Scientist: The target is a ribonuclease Z domain protein from Porphyromonas: MIERHIDRASCDFYQVPRSYYVALREGADFTTEEGQVIPNHRLTRQGRKARSYAYCSDTAYAPSLVPLIQGVDLLYHEATFSRERSERAKVTAHSTAEQAALIAQASGVGRLLIGHYSARYLDATPLLREAQEVFPETLASDEGMIIDL

The starting binder is a nanobody: QVKLEESGGGSVQTGGSLRLTCAASGRTISNFAMGWFRQAPGKEREFVSGITPKGSSTGYADSVKGRFTISRDNAKNTVDLQMNSLKPEDTAIYYCAAVDLRYTDTTPDDEFYWGQGTQVTVSS

Backbone model:
């Protein structure tokens, strides 16, 4: 169970009595004496889950990474080639988009961001689709892209 | 969309009084929880006072209890903060805040409408 922390400023704003704080920590909503319902999430903060990020580039397909990056919120992984070029990916110490997605899937990550595409591709679309067939929560990186965690 | 405009700030001596008014436009505020926050230089914004949509419940930060009084006039679409017995520690920019309570909204979590603020300066 995630421990909830009282947001004192919000509770003061909504006139939540201190006697109700135990109920808030247990996840209750607060109803004002005028009948307005204030949802619990406005009155508490979950202990902020650490946002986690892993960066994997210039690597061949390496399932040994899986236990090291288990459950991170965002995985960046290079996806230099499509799967029909898997042997070339191997000999150059790079990965295919399918292999990047297999790592993400096995690691149970929140989202996969692929990048480091070979210049032979006109755009990332075929690589993105290839990865999404394995791991639907895949995004393709682009120059200047901003990802909110 | 509601827009909030604060007025009534200024400079006073310790022990003086000021009355801040928050005038709302764009929408009526009769279903909004309203309040005041303040921010002194180099400090985080802090809660000052709050009032329920119908005005039946009010709250105050410990530092201002007994000195400040919040009120609202839904017919005029305003919220006031009467500040008495002012101290140098009350020097800050005062912001009006509003939250529409007709909707249960889980996203985004920050539903405050904010005014631009009015300066209050209390000299020794």
């Amino acid at each position: 169970m995630i421990e909830r922390h009282i947001d004192r400023a919000s509770c003061d704003f909504y006139q939540v009595p201190r006697s109700y704080y135990v109920a808030l920590r247990e996840g209750a909503d607060f109803t004002t004496e005028e009948g307005q319902v204030i949802p619990n999430h406005r009155l508490t903060r979950q202990g902020r889950k650490a946002r986690s990020y892993a960066y994997c580039s210039d690597t061949a397909y390496a399932p040994s990474l899986v236990p090291l990056i288990q459950g991170v919120d965002l995985l960046y992984h290079e996806a230099t080639f499509s799967r029909e070029r898997s042997e070339r990916a191997k000999v150059t110490a790079h990965s295919t988009a399918e292999q990047a997605a297999l790592i993400a899937q096995a690691s149970g990550v929140g989202r996969l961001l692929i990048g480091h595409y070979s210049a032979r591709y006109l755009d990332a679309t075929p690589l993105l689709r290839e990865a999404q067939e394995v791991f639907p929560e895949t995004l393709a990186s682009d120059e200047g892209m901003i990802i909110d965690l | 969309q509601v827009k909030l405009e604060e007025s009534g700030g200024g400079s006073v001596q310790t022990g003086g009084s000021l009355r801040l008014t928050c005038a709302a436009s764009g929408r009526t505020i009769s279903n909004f929880a309203m309040g005041w926050f303040r921010q002194a230089p180099g400090k985080e914004r802090e809660f000052v006072s709050g009032i329920t949509p119908k005005g039946s419940s009010t709250g105050y930060a410990d530092s201002v209890k007994g000195r400040f009084t919040i009120s609202r006039d839904n017919a005029k679409n305003t919220v006031d903060l009467q500040m008495n017995s002012l101290k140098p520690e009350d020097t800050a920019i005062y912001y009006c805040a509003a939250v529409d309570l007709r909707y249960t909204d889980t996203t985004p979590d920050d539903e405050f409408y904010w005014g631009q603020g009015t300066q209050v300066t209390v000299s020794s």

Where do they meet?

Colleague: Numbering each chain sequentially, target F13 lies in a helix, surrounded by binder A33, F37, F47, V99 and F112. The binder's CDR2 loop hydrogen-bonds to target Q15 and E34, while CDR3 reaches target Q36, I38, P39 and R42. All structures and outcomes here come from computation rather than experiment.

Scientist: What does the first trial, S56R+L101M+E111L, do?

Colleague: Binder S56 hydrogen-bonds to target E34, L101 rests against target Q36 and I38, and E111 grazes target R42. The ranking hardly moves, so the starting design remains the current lead. M101 adds target Y14 and L111 meets R42, but R56 keeps only the backbone hydrogen bond to E34. Gains and losses may cancel.

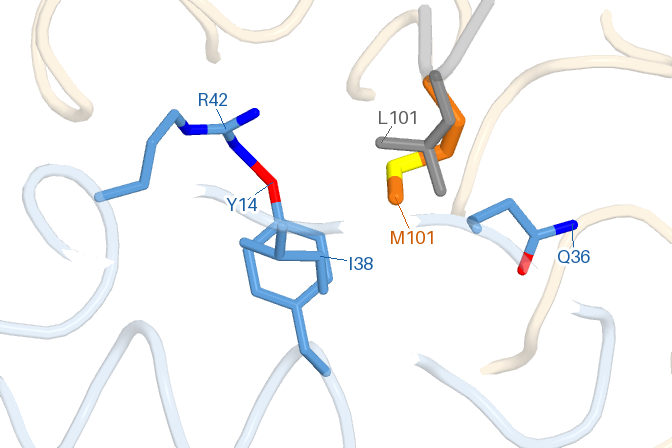
L101M near target Y14, Q36, I38 and R42, with the old side chain gray, the new one orange and target residues blue. Only one of the repeated predictions is pictured each time, with dashes for its possible hydrogen bonds; the text goes by what most predictions agree on, which may be fewer bonds.

Scientist: And A33W+S57N?

Colleague: A33, in CDR1, touches target F13 and Y14, while S57, in CDR2, hydrogen-bonds to target Q15. This pair ranks far worse and is dropped. No reliable pose emerges, so contacts cannot tell us which edit is responsible.

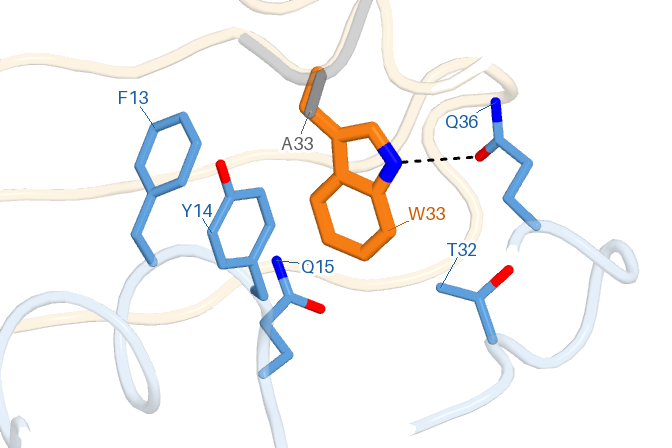
A33W with target F13, Y14, Q15, T32 and Q36.

Scientist: What about G50S+T107P?

Colleague: G50, in CDR2, only brushes target F13 and Q15, and T107, in CDR3, has no lasting contact. Predicted affinity rises, and both edits enter the current lead. S50 nestles against F13 and hydrogen-bonds to its backbone and to Q15. Binder S57 gains a backbone bond to Q15, though A33 loses target Y14. The new hydroxyl probably helps by satisfying polar groups in a tight space. P107 makes no steady contact, but could stiffen its loop.

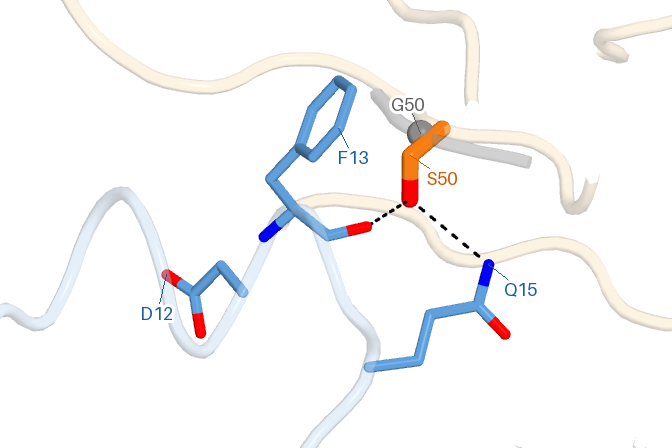
G50S beside target D12, F13 and Q15.

Scientist: How does T58I+L101V compare with that?

Colleague: T58, in CDR2, skims target Q15, and L101 contacts target Q36 and I38. Predicted affinity is about level, and neither edit is kept. I58 stays peripheral, while the shorter V101 loses I38, suggesting that this particular contact matters little.

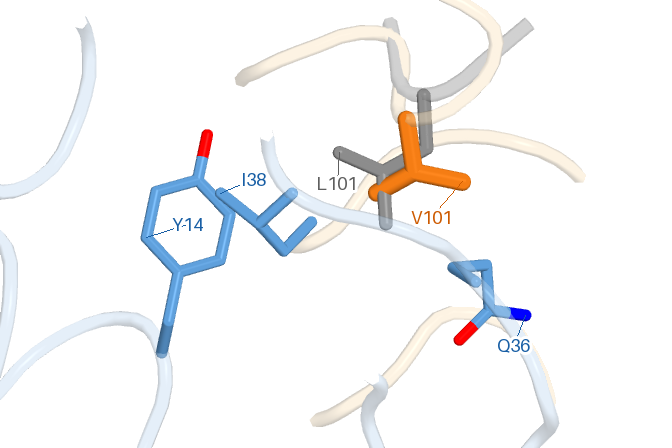
L101V with target Y14, Q36 and I38.

Scientist: And T58Q+D109Y?

Colleague: T58 again has just its light touch on target Q15, and D109, in CDR3, has no stable partner. The design ranks much the same, so the current lead stands. Binder D110 gains a backbone hydrogen bond to target R42, but neither new side chain engages the target further, which may explain the result.

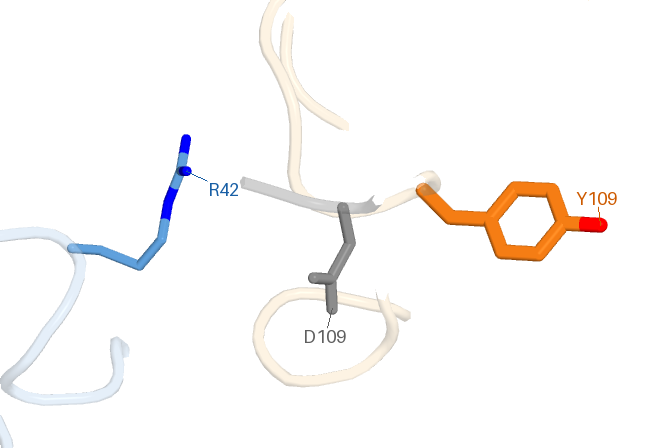
D109Y and target R42.

Scientist: What happens with S57L+D110Y?

Colleague: S57 hydrogen-bonds to target Q15 through backbone and side chain, while D110 has no consistent contact. The modelled interaction gets weaker, and the pair is discarded. Y110 bonds to the backbone of target V37 and touches target P39 and R42. However, leucine cannot replace the serine hydroxyl's bond, and binder S50 loses its backbone bond to Q15. Those polar losses plausibly outweigh the added packing.

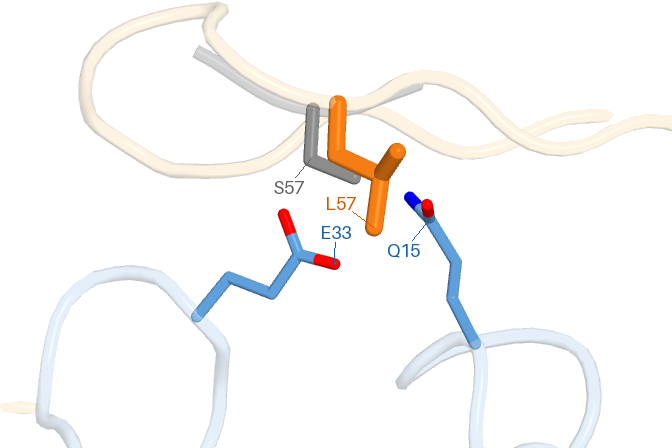
S57L near target Q15 and E33.

Scientist: How about T104I+E111L?

Colleague: Both lie in CDR3. T104 touches target P39 and hydrogen-bonds to the backbone of target V37, while E111 has no steady contact in the current lead. This is expected to be a stronger binder, and both edits carry forward. I104 trades the V37 bond for packing against target Y14, I38, P39 and R42, and L111 also leans on R42. Binder I104, T106 and P108 gain backbone bonds to R42, and D105 meets P39. Isoleucine seems to suit this largely nonpolar patch, although its effect is not separated from that of L111.

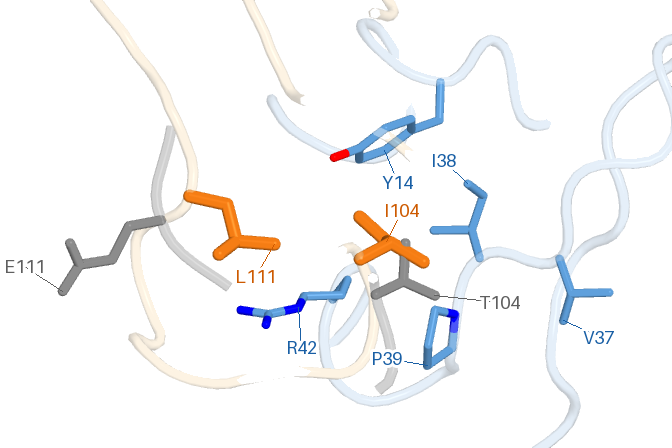
T104I+E111L with target Y14, V37, I38, P39 and R42.

Scientist: What does A33T+S57R give?

Colleague: A33 sits against target F13, and S57 holds target Q15 with hydrogen bonds. Predicted affinity falls sharply, so neither edit stays. There is no trustworthy pose to inspect. A long arginine might disrupt the bonding around Q15, but T33 could also be responsible.

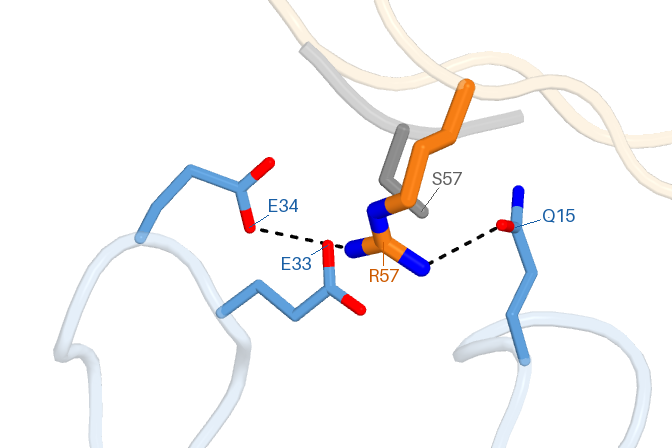
S57R with target Q15, E33 and E34.

Scientist: And A33W+T52S+L101M?

Colleague: Beforehand, A33 touches target F13, T52 in CDR2 hydrogen-bonds to target E34, and L101 touches target Q36. The modelled interaction gets stronger, making this the current lead. W33 spreads across target F13, Y14, Q15 and T32 and hydrogen-bonds to the F13 backbone. S52 preserves the E34 bond, and M101 adds Y14. Binder S57 loses its backbone bond to Q15, and D105 leaves target P39.

Tryptophan's broad ring and hydrogen-bond donor plausibly suit this surface, though all three edits share the result. Its earlier poor showing may reflect the accompanying S57N or the different surrounding sequence.

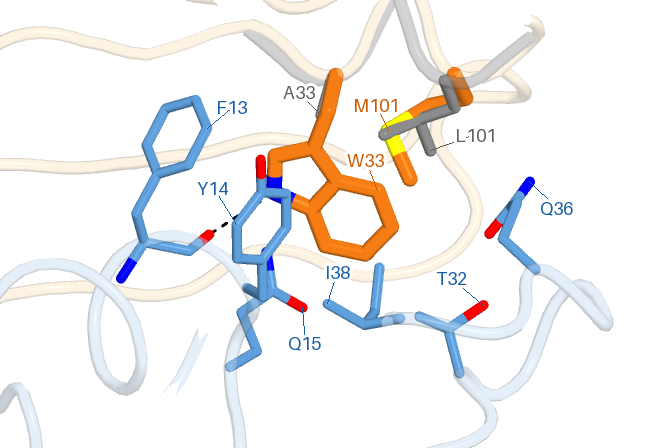
A33W+L101M with target F13, Y14, Q15, T32, Q36 and I38.

Scientist: What comes of K54I+P108D?

Colleague: K54, in CDR2, lies against target E34 and makes a backbone hydrogen bond to it. P108 grazes target H41 and R42. The modelled interaction is essentially unchanged, and the edits are left behind. I54 retains both E34 contacts, so lysine's charge appears dispensable. D108 gains a backbone bond to R42 as binder D109 loses one, perhaps an even exchange.

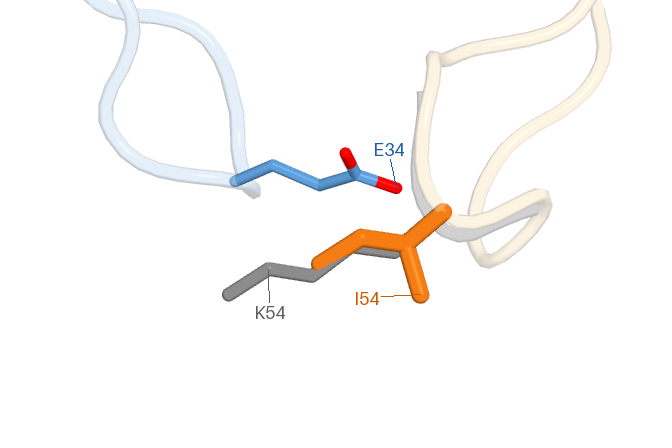
K54I beside target E34.

Scientist: How does S57V+I104L fare?

Colleague: S57 hydrogen-bonds to target Q15, and I104 contacts target Y14, I38, P39 and R42. Predicted affinity falls, so the current lead holds. V57 touches Q15 and target E33 without hydrogen bonding, binder S50 loses its Q15 bonds, and W33 loses its Q15 packing. L104 stops packing against Y14 and R42, although binder M101 picks up I38. Either the missing hydroxyl or leucine's different branching could account for the decline.

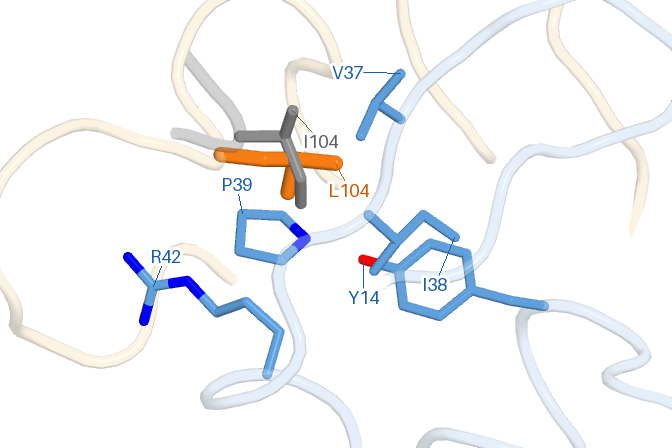
I104L with target Y14, V37, I38, P39 and R42.

Scientist: And G35A+I51L+I104V?

Colleague: G35, in CDR1, lightly touches target F13, I51 in CDR2 brushes target Q15, and I104 covers the patch around target I38. The trio ranks far worse and is set aside. Without a dependable pose, crowding near F13 and valine's shorter reach are only guesses.

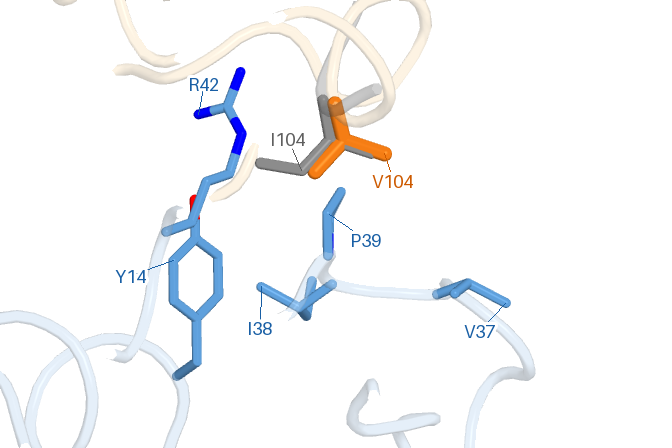
I104V with target Y14, V37, I38, P39 and R42.

Scientist: What about Y103V+P108V?

Colleague: Both CDR3 residues skim target R42, and P108 also skims target H41. The design ranks alongside the current lead without replacing it. V103 remains marginal, and V108 gains a backbone bond to R42. These side chains probably contribute little.

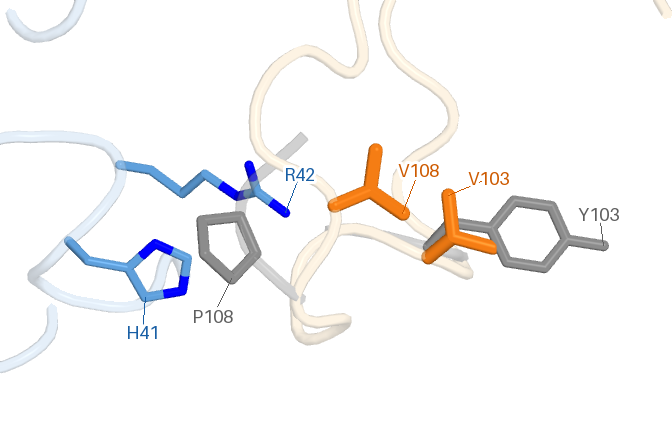
Y103V+P108V near target H41 and R42.

Scientist: What follows from K54N+M101L?

Colleague: K54 has its packing and backbone bond with target E34, while M101 touches target Y14 and Q36. This is expected to be a much weaker binder, and it is not kept. N54 adds a hydrogen bond to E34, but binder S56 loses its backbone bond and packing there. L101 loses Y14, and binder D109 loses its backbone bond to target R42. A disturbed CDR2 and the missing Y14 contact may both matter. Methionine brings no clear gain in the first trial's combination, so its value may depend on neighbours such as W33.

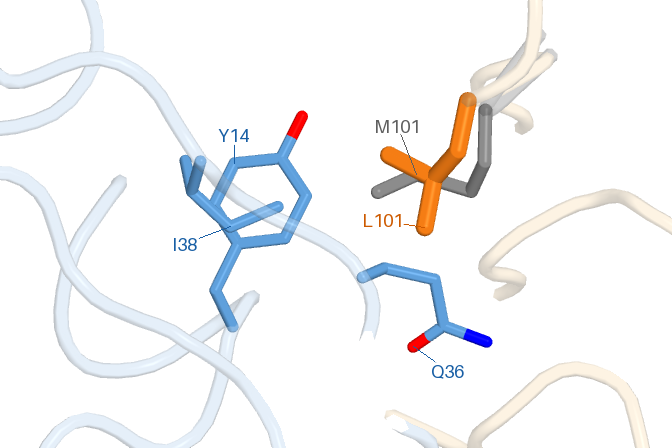
M101L with target Y14, Q36 and I38.

Scientist: And S52Q+P107S?

Colleague: S52 hydrogen-bonds to target E34, and P107 by now has a backbone bond to target R42. The design ranks worse, leaving the current lead in place. Q52 still touches E34 but bonds to target Q15 instead, binder P53 loses target Q36, and S107 scarcely reaches R42. Glutamine may be too long here, or removing proline may loosen CDR3.

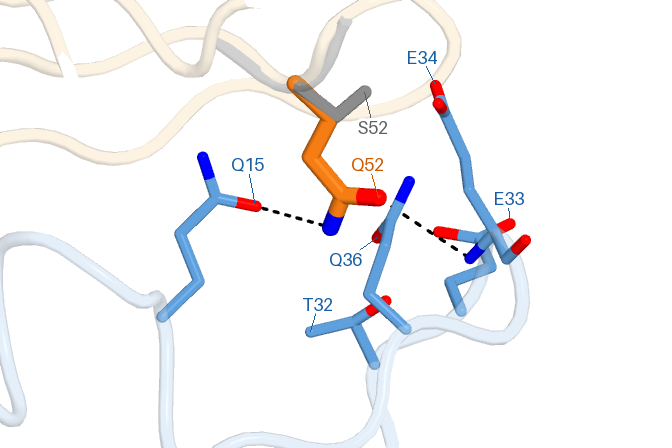
S52Q with target Q15, T32, E33, E34 and Q36.

Scientist: Which design comes out best overall?

Colleague: The one carrying A33W+G50S+T52S+L101M+T104I+T107P+E111L. It ranks far better than the start, with a confidently predicted interface: QVKLEESGGGSVQTGGSLRLTCAASGRTISNFWMGWFRQAPGKEREFVSSISPKGSSTGYADSVKGRFTISRDNAKNTVDLQMNSLKPEDTAIYYCAAVDMRYIDTPPDDLFYWGQGTQVTVSS

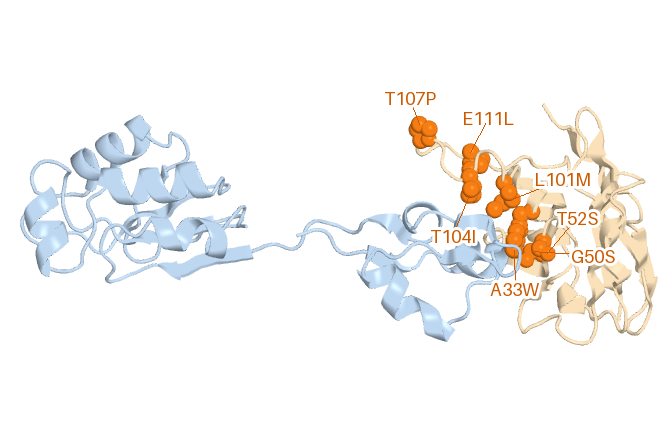
The whole final complex, with the target pale blue, the binder pale orange and side chains that differ from the start as orange spheres.

Scientist: So what does this target want from a binder?

Colleague: The predictions favor an aromatic and hydrophobic enclosure for target F13, built from binder W33, V99, F112 and framework F37 and F47. In CDR2 they favor small hydroxyl side chains: S50 and S57 for target Q15, and serine or threonine at 52 for target E34, which the backbone of binder residues 54 to 56 also holds. In CDR3 they favor nonpolar packing, with M101 on target Y14 and Q36, I104 across target Y14, I38 and P39, and L111 on target R42, which also receives backbone hydrogen bonds.

They argue against replacing binder S57 or I104, since every such design ranks worse, and suggest caution with glutamine at 52 or asparagine at 54. Because the edits always come in groups, each of these single-position preferences remains an inference.